Q: The target's only tryptophan lies on a strand, within a site made mostly of strands and a helix. The target is an acylphosphatase from an unclassified Candidatus Cloacimonadota organism, and the binder is a nanobody.

Target sequence: MHSWKIIARGRVQGVGFRHYAQTCARRCGITGYVRNLYDGSVLIEATGDQESLNRFCELLRNANRFIDVRELEIIEQDKTVMYNDFQIL

Starting binder: EVQLVESGGGLVQPGGSLRLSCAASGIIIRYLDMSWVRQAPGKGLEWIGRIGGAGETDYNPSLKSLVTISRDNSKNTLYLQMNSLRAEDTATYYCARHDYRTGGLDYWGQGTTVTVSS

In silico complex, binder last:
């Protein structure tokens, strides 16, 4: 189990990205949360095994025609944080 | 802690080849824009090339035939392959991350030194 801090940048606010992320997280067995940041990016804190996290990030990067993820910055966290679900905040 | 650590430098003869590595820890470089840059003694910085989040590459035209940038996502490591080395390729070689907002290089490794000498 690993926890990743993920910053998504591009056309990611106001285009359904947070709901897309929640759907992807549920499909991959990822727990955590997603929220918008003031600078136009989106923050995700995600917990899962490494294979599931890799799959989750591939789905985020390759969303749909309305969402344009130009960068995913992924910082591995020293501590694993356990969540019960994946929330939109 | 985020770290970029270059390795693989050393002494090489003219005409030789060398592969440099940039190992990343604390950050996953798979989806990032990354560049290699070098600085010869007493000279300014020279951009070598970059690799983008989709694996696309772009090179300094003066070096394009001599270098190849690649990334191994399983090792979280960026590579610079250099061929047909000459004395003028003597430099400290750095890997660096592009800042999304500015496009400039905002985080650098400490560098690895390559010396090309007969």
């Amino acid at each position: 189990m690993h926890s990743w801090k993920i910053i998504a940048r591009g056309r990611v606010q106001g285009v359904g990205f947070r709901h897309y992320a929640q759907t992807c997280a549920r499909r991959c067995g990822i727990t955590g949360y997603v929220r918008n940041l003031y600078d136009g990016s989106v923050l995700i804190e995600a917990t899962g095994d490494q294979e599931s996290l890799n799959r989750f990030c591939e789905l985020l990067r390759n969303a749909n025609r309305f969402i344009d993820v130009r960068e995913l910055e992924i910082i591995e966290q020293d501590k694993t944080v356990m969540y019960n679900d994946f929330q939109i905040l | 802690e985020v770290q970029l650590v270059e390795s693989g430098g050393g002494l090489v003869q003219p005409g030789g080849s060398l592969r440099l590595s940039c190992a990343a820890s604390g950050i996953i470089i798979r989806y990032l824009d990354m560049s290699w840059v070098r600085q010869a003694p007493g000279k300014g910085l020279e951009w070598i090339g970059r690799i983008g989040g989709a694996g696309e590459t772009d090179y300094n035209p003066s070096l394009k035939s001599l270098v190849t940038i690649s990334r191994d996502n399983s090792k979280n490591t960026l590579y610079l392959q250099m061929n047909s080395l000459r004395a003028e390729d003597t430099a400290t070689y750095y890997c660096a991350r592009h800042d999304y907002r500015t496009g400039g290089l905002d985080y650098w490794g400490q560098g690895t030194t390559v010396t090309v000498s007969s």

How do they meet?

A: Every structure and outcome here is computed, not measured. Numbering runs sequentially along each chain, without an antibody scheme.

In the binder's CDR1 loop, I28 rests against that tryptophan, W4, while G26 and I28 form backbone hydrogen bonds with target E76 and I74. Binder I27 lies on target I75, Y31 sits between helix and strand, and R30 forms a salt bridge with target E58. From CDR3, R97 pairs with target E73, and Y100 covers target R9, R70 and E71.

Q: The first step mutates the binder from H to D at position 98. Does that enhance binding?

A: No, it greatly reduces predicted binding. Binder H98 only grazes target E71, yet the variant has no reliable placement. So slight a contact does not explain the loss, though a negative charge near a glutamate may be unwelcome. The start remains the running best.

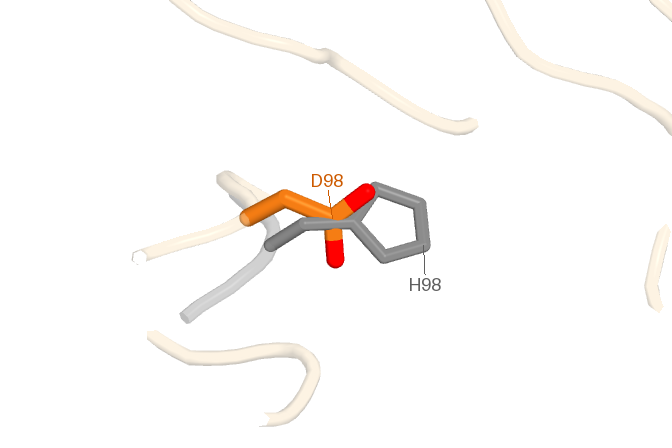
H to D at position 98 is overlaid on the earlier pose, old side chain gray and new orange, with no target residue (blue in other close-ups) near enough to draw. Each close-up shows one of several predicted models, with close polar atoms joined by dashes; the text counts only contacts that most of the models share.

Q: After Y to H at position 100, does binding go down?

A: Yes, it is predicted to fall steeply. The tyrosine lies against target R9, R70 and E71, and with histidine no convincing complex emerges. The smaller ring may cover those long side chains less well.

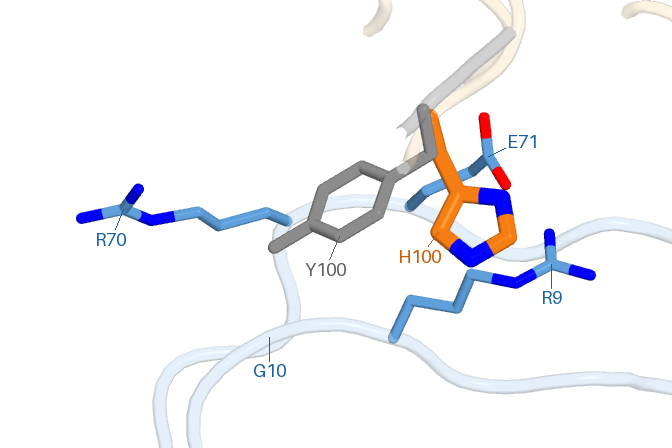
Y to H at position 100 is overlaid on the earlier pose beside target R9, R70 and E71.

Q: Is binding worse or better with I to N at position 27?

A: Far worse, by prediction, and the binder's position becomes uncertain. Its isoleucine makes a hydrophobic contact with target I75, for which a polar amide is probably a poor substitute.

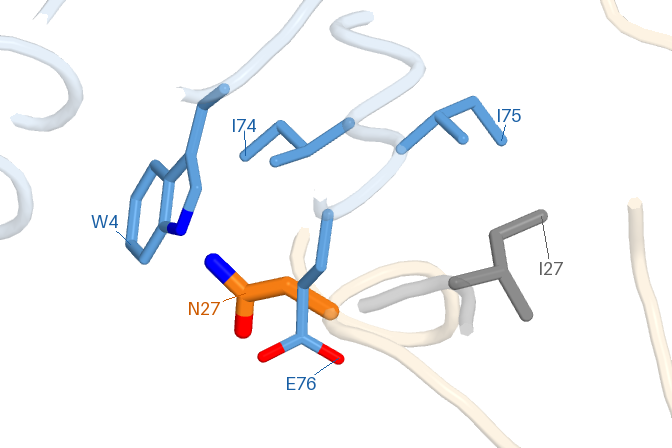
I to N at position 27 is overlaid on the earlier pose near target W4, I74, I75 and E76.

Q: Would a variant with A to R at position 54 outcompete the running best?

A: Yes, by a wide predicted margin. The alanine, in CDR2, merely brushes target R61. Arginine lies against that residue and hydrogen-bonds to its backbone and to target N62, while the backbone of binder G53 gains a hydrogen bond to R61. Binder R54 and R30 both end up near R61's positive charge, but the added contacts apparently outweigh the repulsion. This becomes the running best.

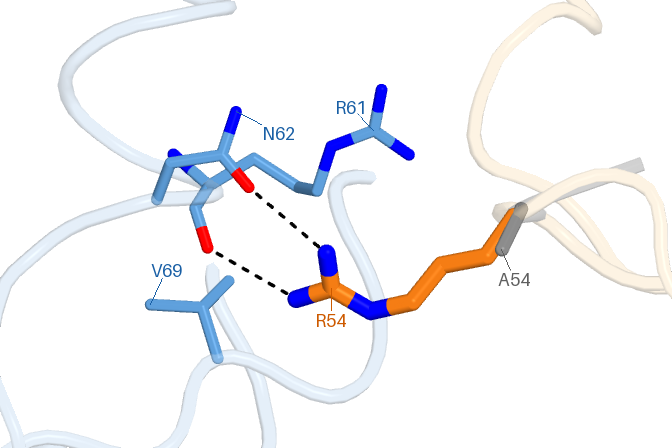
A to R at position 54 is shown with target R61, N62 and V69.

Q: Do Y to F at position 31 and Y to V at position 100 together undermine what the running best does well?

A: Yes, the prediction is that they undermine it badly, leaving no dependable pose. Phenylalanine lacks the hydroxyl that binder Y31 can offer target E58, and valine has little of Y100's reach toward target R9, R70 and E71. This step cannot separate the two effects.

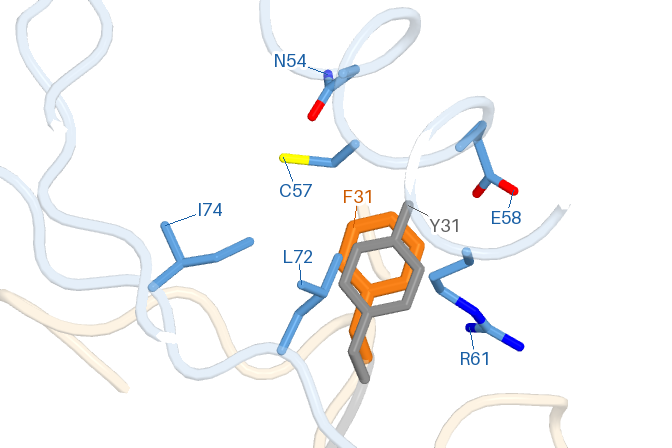
Y to F at position 31 is shown with target C57, E58, R61, L72 and I74.

Q: Consider I to F at position 27. Does it raise, lower or preserve binding?

A: It lowers predicted binding sharply, and no clear arrangement replaces the one against target I75. Since phenylalanine is also hydrophobic, shape seems to matter here, with a branched chain fitting where a broad ring may not.

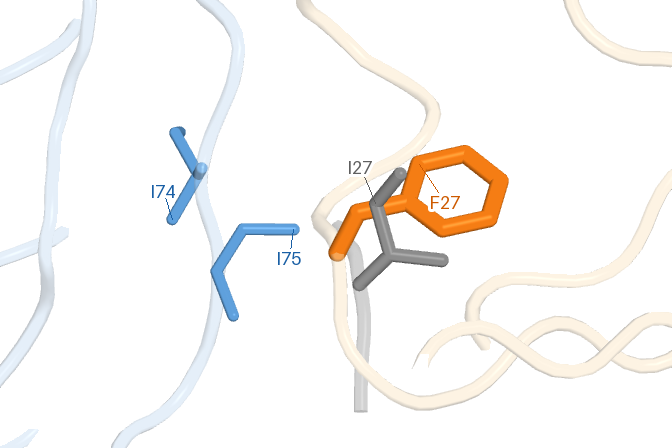
I to F at position 27 is overlaid on the earlier pose beside target I74 and I75.

Q: Does I to K at position 27, with Y to W at position 31, enhance binding?

A: No, modelled binding is much weaker and the pose is unresolved. Lysine would bring a charge to the hydrophobic contact with target I75, and tryptophan may crowd the tyrosine's space between helix and strand. Either could be responsible.

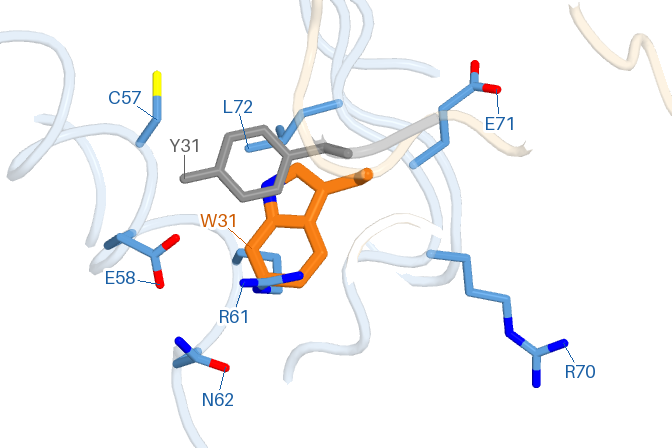
Y to W at position 31 is overlaid on the earlier pose near target C57, E58, R61 and L72.

Q: After Y to Q at position 31, does binding go down?

A: Yes, a long way in the prediction, with no trustworthy placement. Binder Y31 nestles among target C57, E58, R61, L72 and I74 and hydrogen-bonds to E58. Glutamine can form hydrogen bonds too, but presumably cannot replace the ring's broad surface.

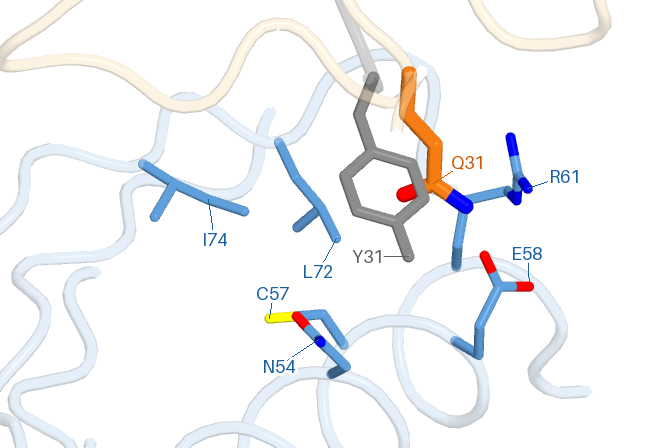
Y to Q at position 31 is overlaid on the earlier pose among target C57, E58, R61, L72 and I74.

Q: Is binding worse or better with Y to I at position 100 and R to S at position 101?

A: Much worse, as computed, and the complex is poorly defined. In the running best, binder R101 forms a salt bridge with target D39 and hydrogen-bonds to its backbone. The pair removes both that positive charge and the ring beside target R9, R70 and E71, so neither mutation takes the blame alone.

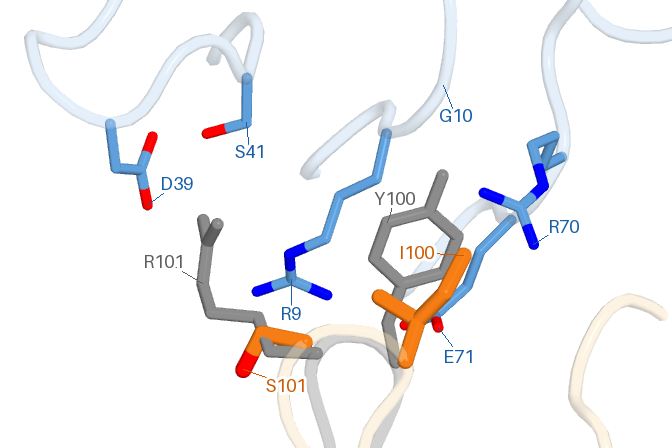
Y to I at position 100 and R to S at position 101 are shown with target R9, D39, R70 and E71.

Q: Would G to A at position 26 outcompete the running best?

A: Yes, it is predicted to. Alanine keeps the backbone-to-backbone hydrogen bond with target E76 but loses a second bond to that residue, so the contacts do not explain the gain. Being less flexible than glycine, it may steady the loop. The running best now carries A26 and R54.

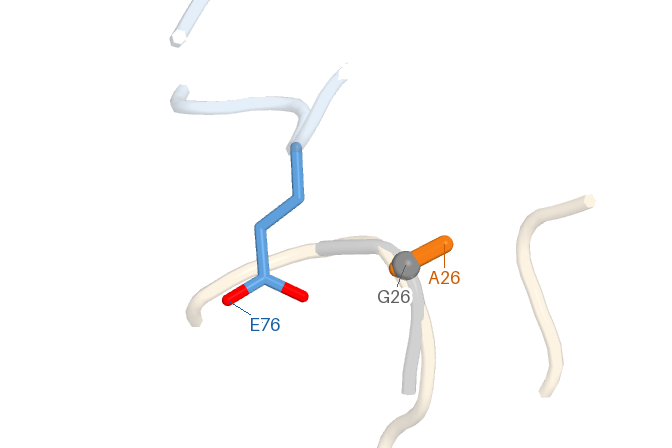
G to A at position 26 is shown with target E76.

Q: Does Y to F at position 31, on its own, undermine the running best?

A: Yes, predicted binding is plainly weaker. The ring still sits among target C57, E58, R61, L72 and I74, but the hydrogen bonds to E58's side chain and backbone disappear. That suggests the ring seats the residue and the hydroxyl adds a useful polar attachment.

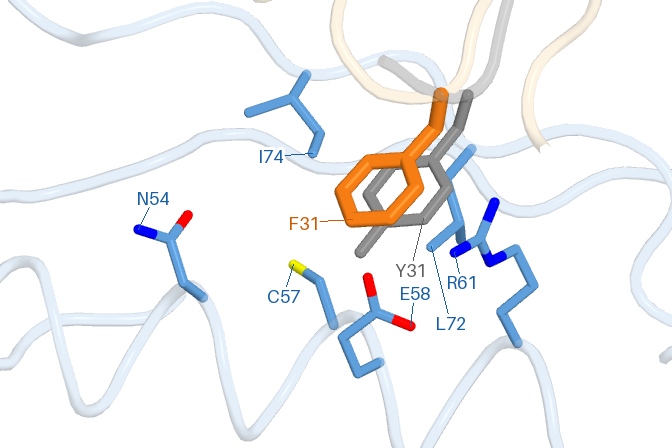
Y to F at position 31 is shown among target C57, E58, R61, L72 and I74.

Q: Consider Y to Q at position 31 with Y to R at position 100. Do they raise, lower or preserve binding?

A: They lower expected binding greatly, and the binder finds no settled position. Flexible polar chains replace both rings, and the arginine would face target R9 and R70, which may repel it. The glutamine is already very costly alone, so the arginine's share is unknown.

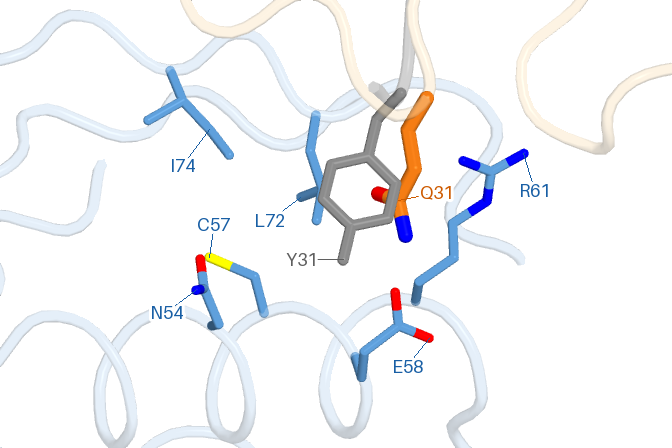
Y to Q at position 31 is overlaid on the earlier pose with target C57, E58, R61, L72 and I74.

Q: Does Y to L at position 31 enhance binding?

A: No, it reduces predicted binding severely and leaves the pose in doubt. Leucine is hydrophobic, like target L72 and I74, but offers neither a flat ring nor a hydroxyl for target E58. Phenylalanine's milder loss suggests that ring shape counts.

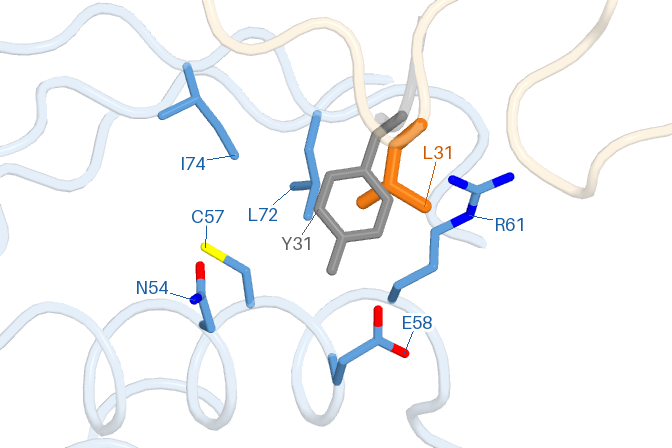
Y to L at position 31 is overlaid on the earlier pose near target C57, E58, R61, L72 and I74.

Q: After I to F at position 27 and R to K at position 54, does binding go down?

A: Yes, computed binding drops heavily, with no credible complex. Lysine keeps the charge but may not reproduce arginine's hydrogen bonds to target R61 and N62. However, phenylalanine beside target I75 causes a large loss by itself, so this says little about lysine.

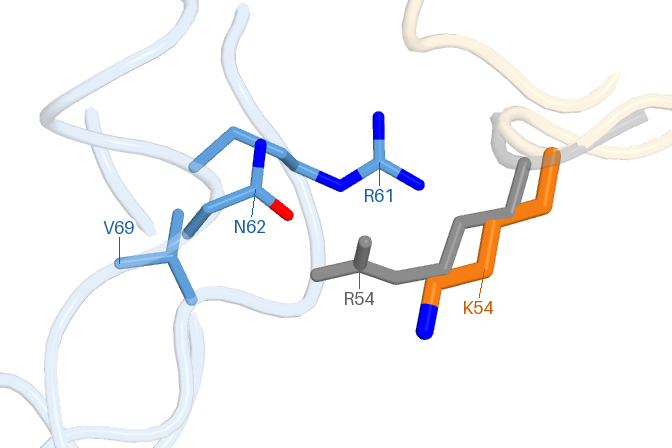
R to K at position 54 is shown with target R61, N62 and V69.

Q: Is binding worse or better with D to T at position 33 and G to A at position 53?

A: Far better, by prediction. Binder position 33 has no consistent target contact before or after. Binder G53 only skims target R61 in the running best, whereas A53 hydrogen-bonds to it through the backbone. Elsewhere, binder V2 meets target I75 and binder Y31 gains a backbone hydrogen bond with target L72, while binder I28 loses contact with target E76.

Removing a charge and restraining a glycine may help the loops settle, but neither mutation can be credited separately. Both join A26 and R54 in the running best.

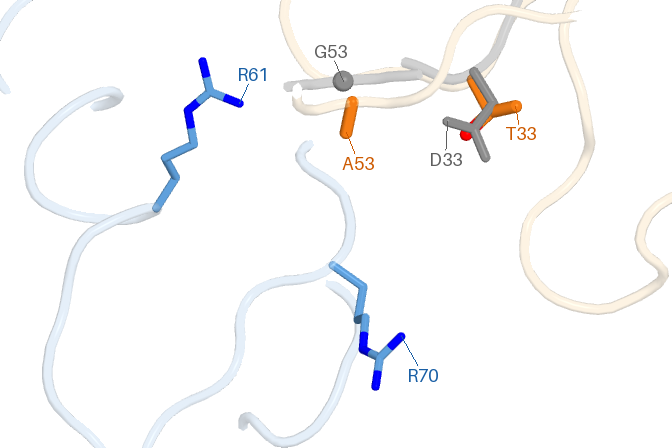
G to A at position 53 and D to T at position 33 are shown with target R61 and R70.

Q: Would Y to K at position 31 outcompete the running best?

A: No, it is expected to lose by a wide margin, and it cannot be placed reliably. Lysine could in principle pair with target E58, but it would trade the ring for a positive charge beside target R61, L72 and I74, probably a poor exchange.

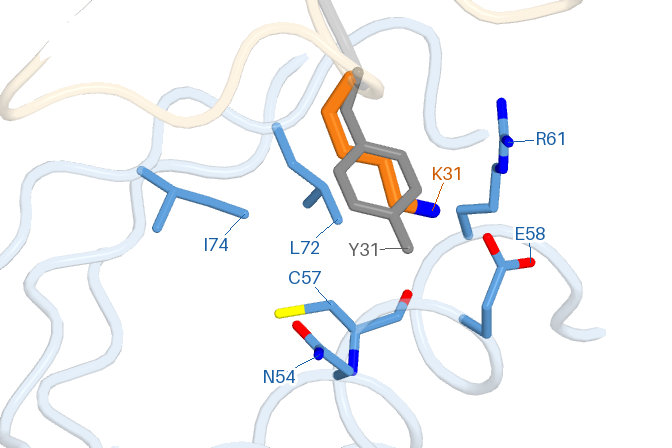
Y to K at position 31 is overlaid on the earlier pose among target C57, E58, R61, L72 and I74.

Q: Do R to K at position 30 and L to Y at position 32 undermine the running best?

A: Yes, severely in the prediction, with no well-defined pose. Binder R30 forms the salt bridge with target E58, and binder L32 rests on target E71 and E73. Lysine may alter the bridge's geometry, or tyrosine may be too bulky, but the effects are not separated.

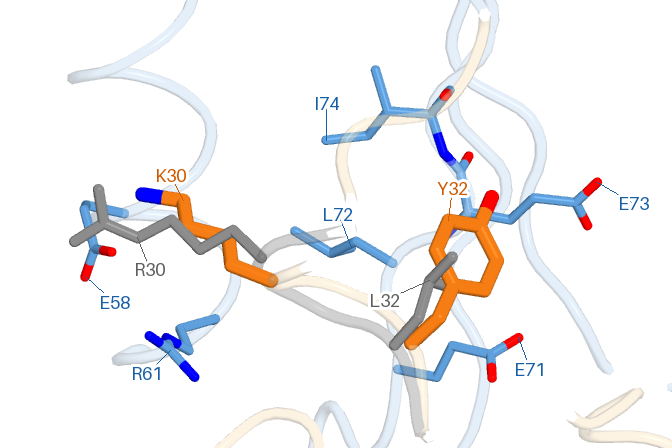
L to Y at position 32 and R to K at position 30 are overlaid on the earlier pose near target E58, R61, E71 and E73.

Q: Consider A to G at position 26 with Y to V at position 100. Do they raise, lower or preserve binding?

A: They plainly lower predicted binding, though a pose holds. Valine only grazes target E71, where tyrosine also reaches R9 and R70. Glycine regains the second hydrogen bond to target E76, and binder I28 touches E76 again. Binder T33 gains hydrogen bonds to target E71, but binder L32 loses its contact there, and binder Y31 loses its bond to the backbone of target E58. The glycine undoes an earlier gain, so valine need not be the whole cause. The running best stands.

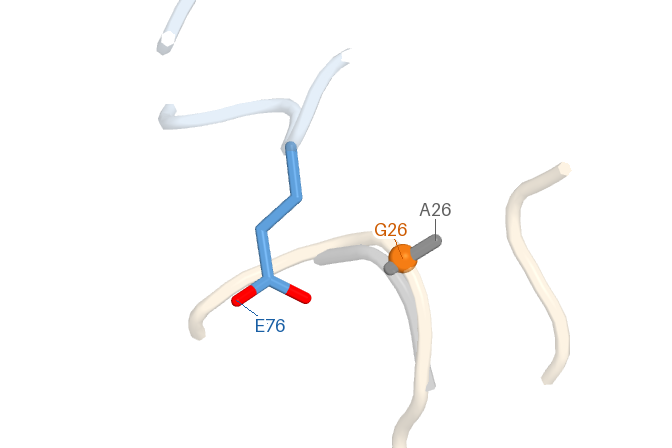
A to G at position 26 is shown with target E76.

Q: Which design ranks highest overall?

A: The one with G to A at position 26, D to T at position 33, G to A at position 53 and A to R at position 54. It is predicted to bind far better than the start, with a confidently modelled interface.

Its sequence: EVQLVESGGGLVQPGGSLRLSCAASAIIIRYLTMSWVRQAPGKGLEWIGRIGARGETDYNPSLKSLVTISRDNSKNTLYLQMNSLRAEDTATYYCARHDYRTGGLDYWGQGTTVTVSS

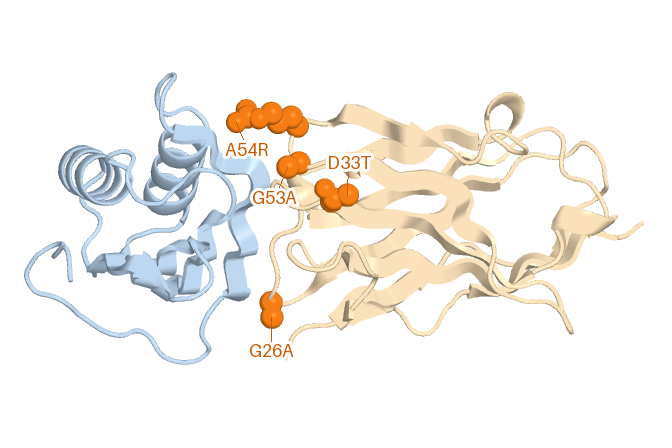
The whole final complex shows the target in pale blue and the binder in pale orange, with side chains that differ from the start as orange spheres.

Q: What does this target want from a binder?

A: The predictions favor a CDR1 whose backbone pairs with the target strand at L72, I74 and E76. On that loop they prefer isoleucine at 27 against target I75, and tyrosine at 31, with its ring between helix and strand and its hydroxyl at target E58. In CDR2 they favor arginine at 54, long enough to hydrogen-bond with target R61 and N62. In CDR3 they favor keeping H98, and Y100 across target R9, R70 and E71. Binder A26 and the T33 and A53 pair also help, possibly by shaping the loops.

The modelled interface also uses hydrophobic binder I28 and L32, and salt bridges from binder R30 and R97 to target E58 and E73, though no step isolates their contributions. The predictions argue against a polar or aromatic replacement at binder position 27, losing either ring or hydroxyl at 31, an acid at 98 and a smaller side chain at 100.